Researcher: The target is a DUF1801 domain-containing protein from an Actinomycetes bacterium: MDDYLAKVDPAGASTVRAMFATITEAHPELRPVIAWNQPMLRREDDYVFGVSVQTRHILLAPWGGRALEAATPLLDGYKVNIKTVQVPLDWDVDRSILLAMVENRLAELDEDVA

The starting antibody Fv, numbered sequentially along each chain: VH: EVQLVQSGAEVKKPGASVKVSCKASGYTSTDNIVYWVRQAPGQGLEWIGEIETVMFATNFNEKFKSRATLTVDTSTSTAYLELSSLRSEDTAVYYCARGPGSQYWGQGTLVTVSS VL: DIQMTQSPSSLSASVGDRVTITCKASQNVYRLVAWFQQKPGKAPKGLIRSASTLLSGVPSRFSGSGSGTDFTLTISSLQPEDFATYYCQQRYDTPYTFGQGTKVEIK

Predicted starting complex, target first:
Amino acid sequence: MDDYLAKVDPAGASTVRAMFATITEAHPELRPVIAWNQPMLRREDDYVFGVSVQTRHILLAPWGGRALEAATPLLDGYKVNIKTVQVPLDWDVDRSILLAMVENRLAELDEDVA
Amino acid sequence: EVQLVQSGAEVKKPGASVKVSCKASGYTSTDNIVYWVRQAPGQGLEWIGEIETVMFATNFNEKFKSRATLTVDTSTSTAYLELSSLRSEDTAVYYCARGPGSQYWGQGTLVTVSS
Amino acid sequence: DIQMTQSPSSLSASVGDRVTITCKASQNVYRLVAWFQQKPGKAPKGLIRSASTLLSGVPSRFSGSGSGTDFTLTISSLQPEDFATYYCQQRYDTPYTFGQGTKVEIK
């Protein structure tokens, strides 16, 4: 984590730390890791949420089939790709957007457990 | 129900390349990773690598990293493994897998490399 | 690479027997172990993930246990359709290595 964030824009690094702190406060079972050379949150061996710090923005990458769609009512004014959402490097972290994505993915994972 | 259907068997010469396809059908999987595994005749399972379908990043077994390429075409729900510079020891059944704990596997694609 | 060592390499058992297969990791993999069944000429099928979580549609006679380095797959009452080779896999660190397999033969 620290090695990755040392190589990106300092505002982006600060924003990623704030996002992951916001999520892990609500869901302390989620663990920050670097996977695929990107900051990720895992529950055991399942991936829940990830980010990619680009030159001029951060990509939010909720995992699963439905997490991005679940957050869509909150995404007015954001650039939304097929599986990602673009936010500014110095994004004012929106807890409701993050938790909508993460909690939908966690619910999706729980549906697959017998 | 998720089904994984792979392309047909291939016969190749040493030094050639092969591209195996893996099409998912049925409703959307809750999983964003396509795993690739191979099994040489009479032998066990060997993990090749994986591709995630959110930002299309890959992880490889170092053994294959210089020769393997993983891609996904989201419009057709099809993943691809391309393996170049084939050798006789690459003769194996190649599998794709998806789902929690790699539950669901394609039927396998036999790749035979012989001179 | 993390090595996964299965025991036994093969076994013969009768229908109704309790079968136990073990898998030992060369280092701590926590609970991040999966188990697979493969019948001759067929693709593998997932049975267990996270050491003990039974996957959807898998019969309840299959169970898994363990953490750290020692893991067990148990078939409580062996059925004729359970004749197969079983593999463990660690999913903690790449490459995600498999055990060498355990062949279960019906007497």

Modeller: All the structures and binding outcomes here are computed predictions, not measurements.

Researcher: Do VH V54->W, A57->V and P100->N together strengthen the hold on the target?

Modeller: No, predicted binding gets far weaker. In the baseline, VH V54 nestles against target A61, W63 and K83, VH A57 meets target W36, and VH P100 has no stable contact. The variant cannot be placed reliably. Tryptophan may be too bulky there, but no change is tested alone.

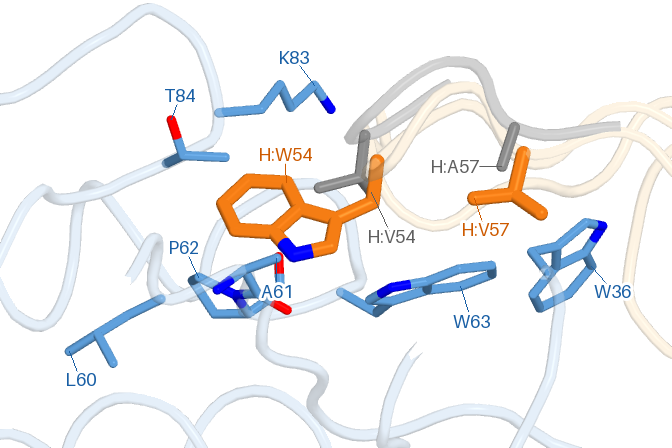
VH V54->W and A57->V overlaid on the baseline pose near target W36, W63 and K83, with old side chains gray, new ones orange and target residues blue. These views use one predicted model apiece and draw its polar contacts as dashes; the text counts only contacts that most of the models share.

Researcher: How would you describe the impact of VH M55->F with VL R91->N?

Modeller: Negligible, most likely. Phenylalanine keeps methionine's packing against target S52, L59, A61 and T84, losing Q38. VL 91 trades its salt bridge to target D45 for a hydrogen bond and gains a backbone bond to target R42. Gains and losses may cancel.

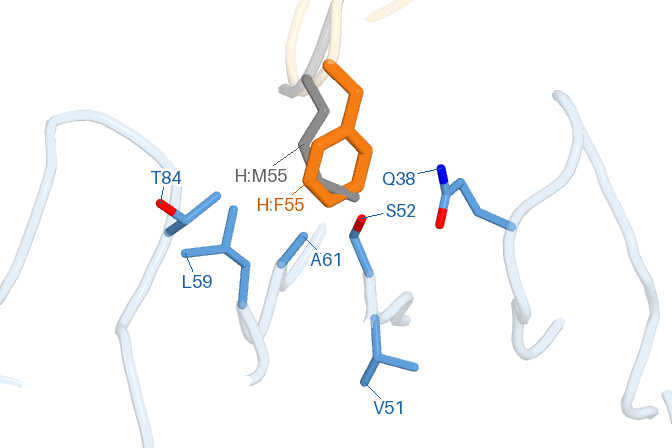
VH M55->F among target S52, L59, A61 and T84.

Researcher: Does the design with VH I33->N and VL R31->K bind more tightly?

Modeller: No, far less tightly by prediction, with no dependable pose. VH I33 sits among target W36, Y47 and W63, an aromatic cluster that probably suits polar asparagine poorly. Lysine keeps the charge VL R31 uses to pair with target E44, but has less reach, so it could contribute too.

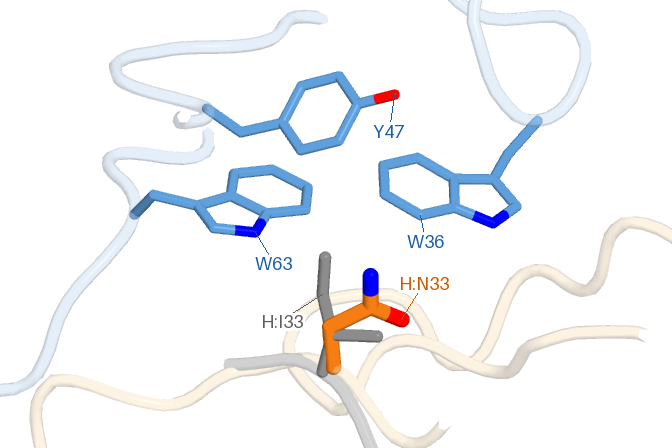
VH I33->N beside target W36, Y47 and W63.

Researcher: Do VH E50->D, VH T58->I and VL Y96->F improve the fit?

Modeller: No, modelled binding worsens sharply and the pose becomes uncertain. In the baseline, VH E50 lies against target W36, VH T58 grazes it, and VL Y96 brushes target Y47. Shortening the glutamate or removing tyrosine's hydroxyl might disturb the fit around these rings.

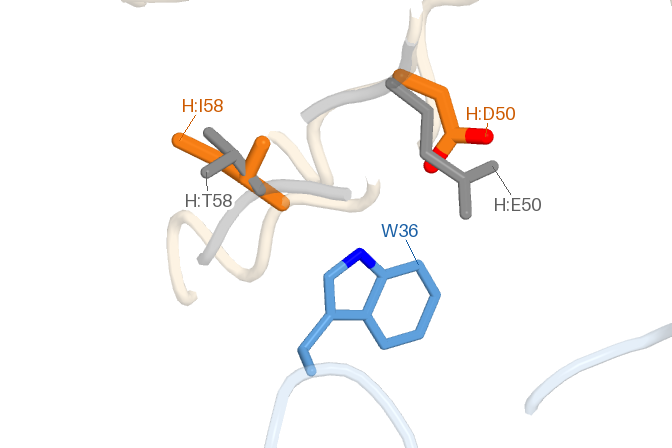
VH E50->D and T58->I overlaid on the baseline pose near target W36.

Researcher: Is VH N32->D bad news?

Modeller: No, it's predicted to be neutral. Asparagine touches target W63 and hydrogen-bonds to the backbone of target G64. Aspartate, whose side chain cannot donate that bond, keeps neither contact, so they seem dispensable here.

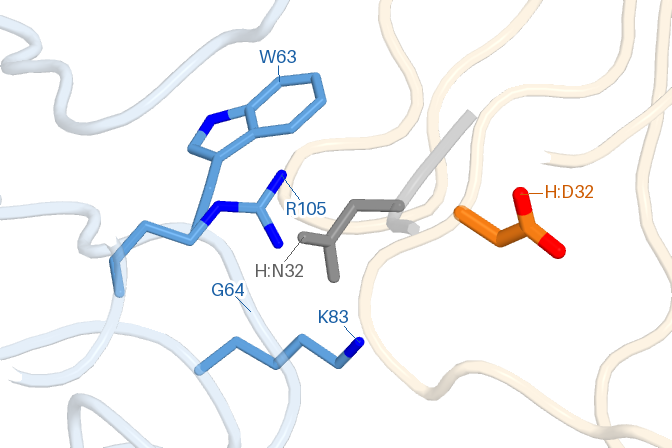
VH N32->D near target W63 and G64.

Researcher: Do VH T28->E and T53->I strengthen binding?

Modeller: No, it is predicted to get much weaker, without a trustworthy pose. VH T28 has no lasting contact and VH T53 only skims target K83, so the contacts don't explain the drop.

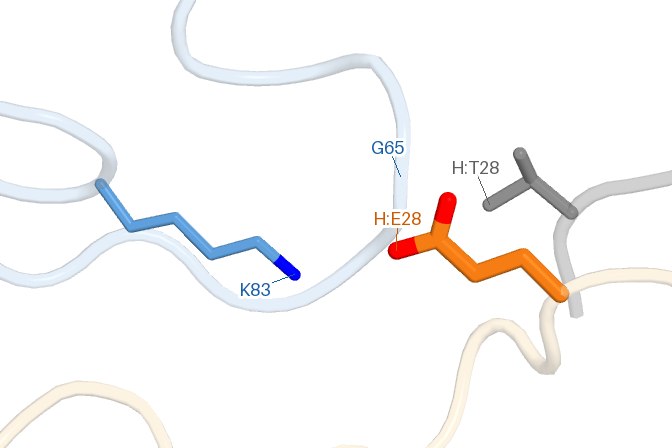
VH T28->E near target G65 and K83.

Researcher: What is the impact of VH T53->E alone?

Modeller: Probably negligible. Like threonine, glutamate only skims target K83. Opposite charges are nearby, but no salt bridge forms.

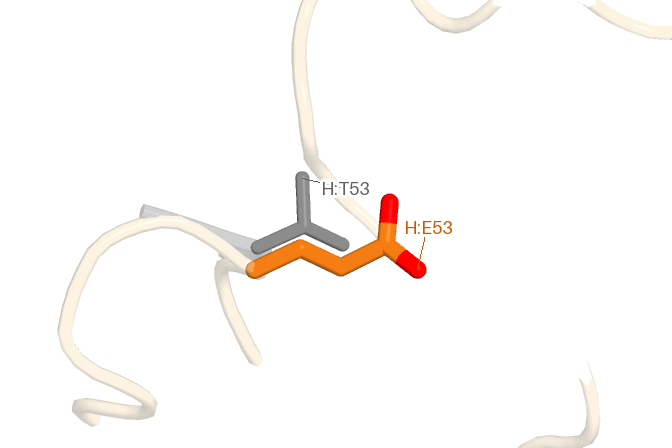
VH T53->E, with no target residue close enough to draw.

Researcher: On the other chain, does VL T53->Y bind more tightly?

Modeller: No, about as tightly, by prediction. Threonine makes no consistent contact in CDR-L2, while the longer tyrosine packs against target E44 and hydrogen-bonds to it. VL L32 loses its contact with that same glutamate, perhaps offsetting the gain.

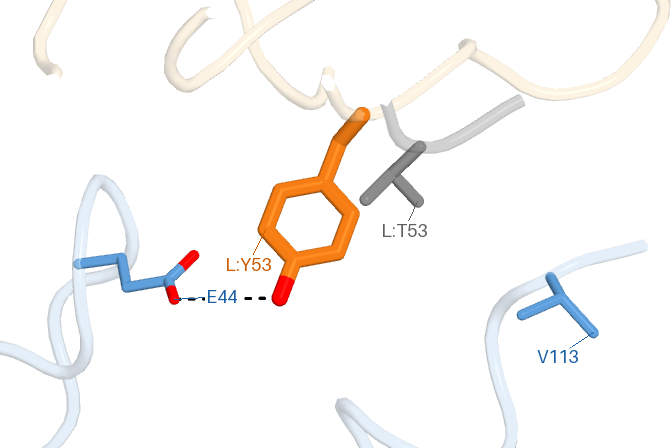
VL T53->Y near target E44.

Researcher: Do VH T30->L, VH I33->L and VL S50->A improve complementarity?

Modeller: No, predicted binding worsens. VH L33 keeps the aromatic contacts, but removing two hydroxyls costs two hydrogen bonds, from VH 30 to target D112 and from VL 50 to target E44. Those acids probably prefer polar partners to plain packing.

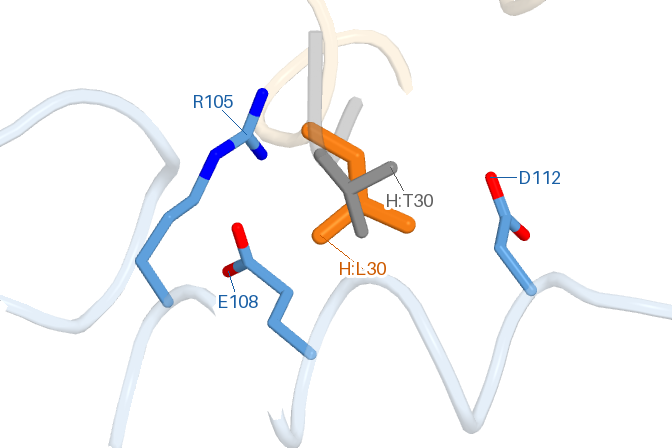
VH T30->L beside target R105, E108 and D112.

Researcher: Are VH T30->N and A57->L bad news?

Modeller: No, good news: predicted binding rises, and this design becomes the baseline. Asparagine keeps the backbone bond to target R105 and the hydrogen bond to target D112, though it stops packing against target E108. Leucine may cover target W36 better than alanine, but either change could be responsible.

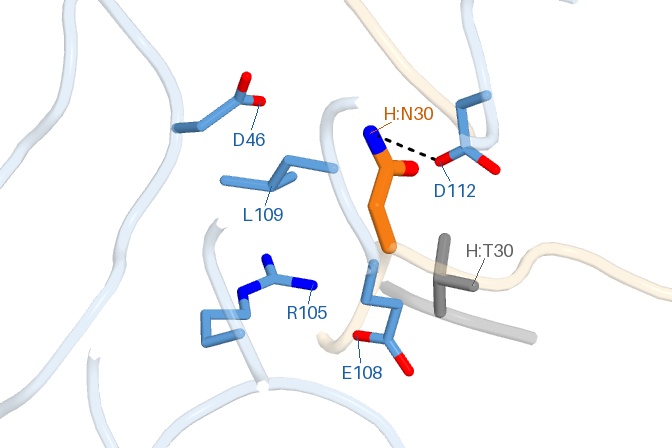
VH T30->N beside target R105, E108 and D112.

Researcher: From there, do VH N30->T, M55->F and L57->G strengthen the hold?

Modeller: No, the predicted hold is far weaker. Glycine makes a backbone bond to target W36 but has no side chain to lay against it. VH 30 loses its bond to target D112, and VH N32 leaves target W63 and G64. Extra packing from VH F55 and F56 apparently cannot compensate.

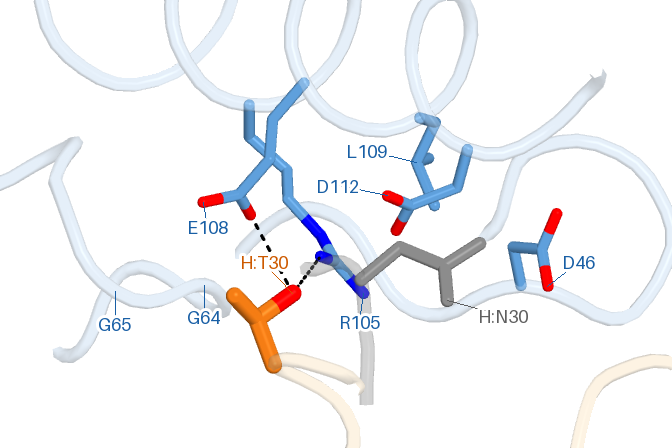
VH N30->T near target R105, E108 and D112.

Researcher: How would you describe the impact of VH S29->P, N30->K and T58->S?

Modeller: Positive, most likely, and all three carry forward. Where serine only grazes target G65, proline forms a backbone-to-backbone hydrogen bond. Lysine trades the bond to target D112 for a salt bridge with E111 and packing on E108, plausibly suiting this acidic helix. VH 58 still just brushes target W36.

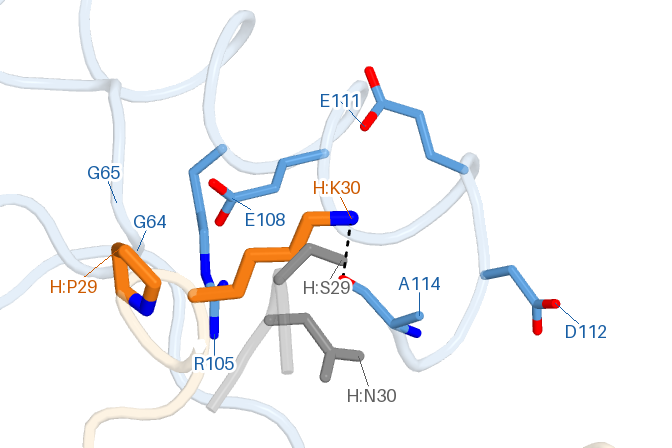
VH N30->K and S29->P near target G65, E108 and E111.

Researcher: Does reverting with VH K30->T and S58->T give tighter binding?

Modeller: No, it is expected to be looser. A hydrogen bond to target D112 replaces the salt bridge to E111. Backbone bonds from VH P29 to target G65 and VH L57 to target W36 also vanish, suggesting that both loops settle differently.

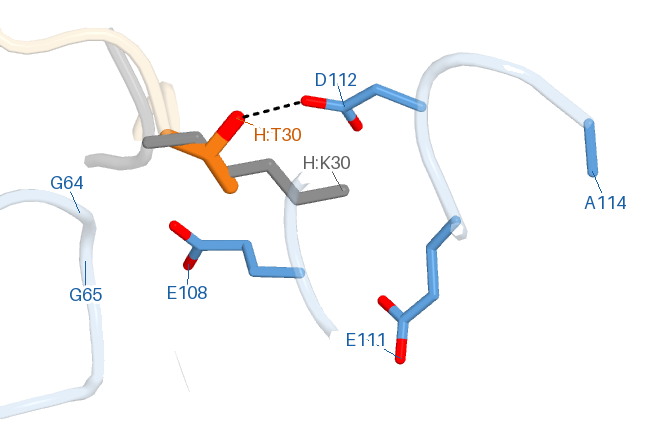
VH K30->T near target E108, E111 and D112.

Researcher: Do VH P29->S, K30->T and L57->A improve the interface?

Modeller: No, computed binding worsens. The salt bridge goes, as do backbone bonds to target G65, R105 and W36. Alanine still touches target W36 but lacks leucine's reach to Q38. Any of these losses could matter.

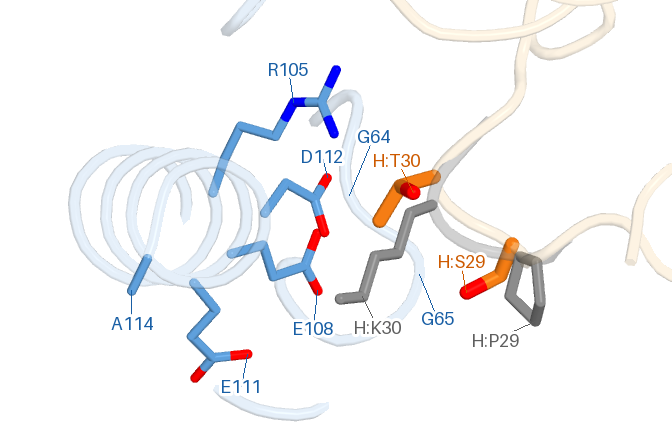
VH K30->T and P29->S near target G65, R105 and E111.

Researcher: Is VH E52->Q bad news?

Modeller: No, the prediction is neutral. Both side chains lie against target W36 and W63, so shape seems to matter more than charge. VH M55 loses contact with target A61 at no evident cost.

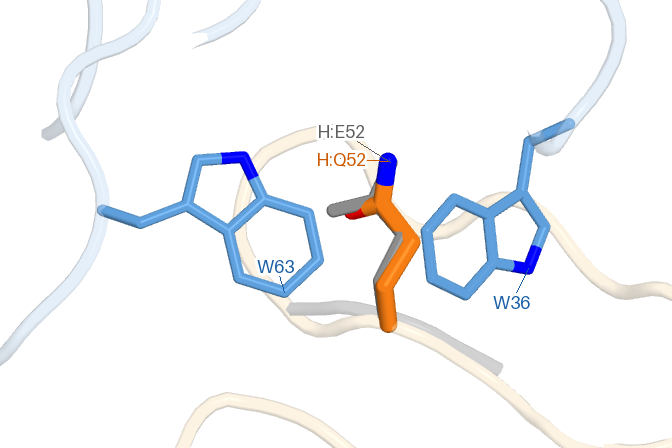
VH E52->Q beside target W36 and W63.

Researcher: Do VH P29->S, K30->T and S58->T strengthen binding?

Modeller: No, predicted binding gets weaker. The bond to target G65 and the salt bridge to target E111 disappear, and VH L57 loses its backbone bond to target W36. Every design that gives up VH K30 falls back, which suggests its charge helps, though it never changes alone.

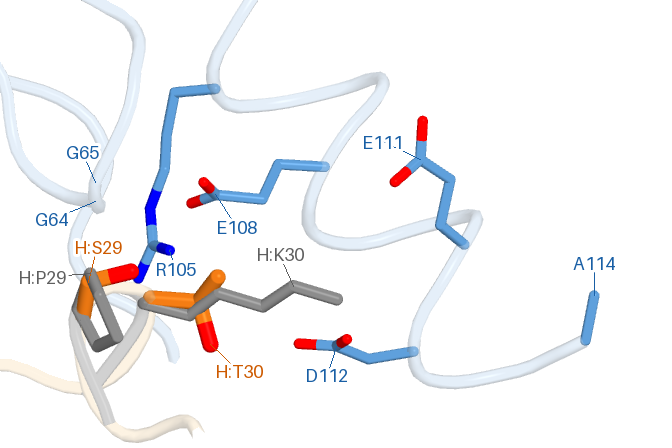
VH K30->T and P29->S near target G65, E108 and E111.

Researcher: What is the impact of VH P29->I?

Modeller: Positive, most likely, and it becomes the baseline. Proline's backbone bond to target G65 gives way to packing by isoleucine. Glycine leaves its backbone exposed, and a branched hydrophobic side chain may cover it well.

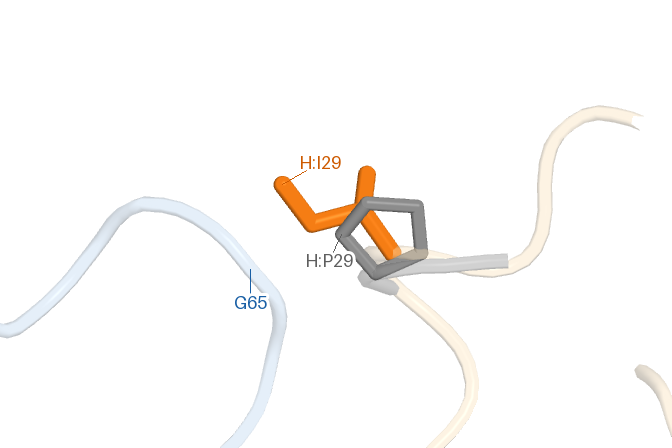
VH P29->I beside target G65.

Researcher: Which design is best overall?

Modeller: That one, predicted to bind far better than the start, with a confidently modelled interface. It carries VH S29->I, T30->K, A57->L and T58->S: VH: EVQLVQSGAEVKKPGASVKVSCKASGYTIKDNIVYWVRQAPGQGLEWIGEIETVMFLSNFNEKFKSRATLTVDTSTSTAYLELSSLRSEDTAVYYCARGPGSQYWGQGTLVTVSS VL: DIQMTQSPSSLSASVGDRVTITCKASQNVYRLVAWFQQKPGKAPKGLIRSASTLLSGVPSRFSGSGSGTDFTLTISSLQPEDFATYYCQQRYDTPYTFGQGTKVEIK

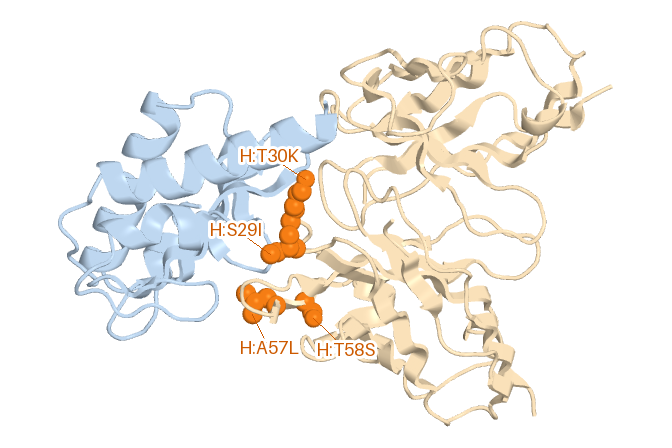
The final complex, with the target pale blue, the binder pale orange and the side chains that differ from the start as orange spheres.

Researcher: So what does this target want from a binder?

Modeller: The predictions favor hydrophobic cover for target W36, Y47 and W63, with isoleucine at VH 33, valine at VH 54 and leucine at VH 57. VH E50 and E52 also pack there, and glutamine serves equally at VH 52. In CDR-H1, they favor isoleucine at VH 29 against target G65 and lysine at VH 30 facing the acidic helix, where it pairs with target D112 in the final model. The target's E44, D45 and D46 loop is met by positive or polar side chains: VL R31, R49, S50 and R91.

The predictions argue against a polar VH 33, a bulky VH 54, a shortened VH 50 or 57, and nonpolar residues facing the acids, although each warning comes from combined changes. A new contact alone, as with VL Y53, need not improve predicted binding.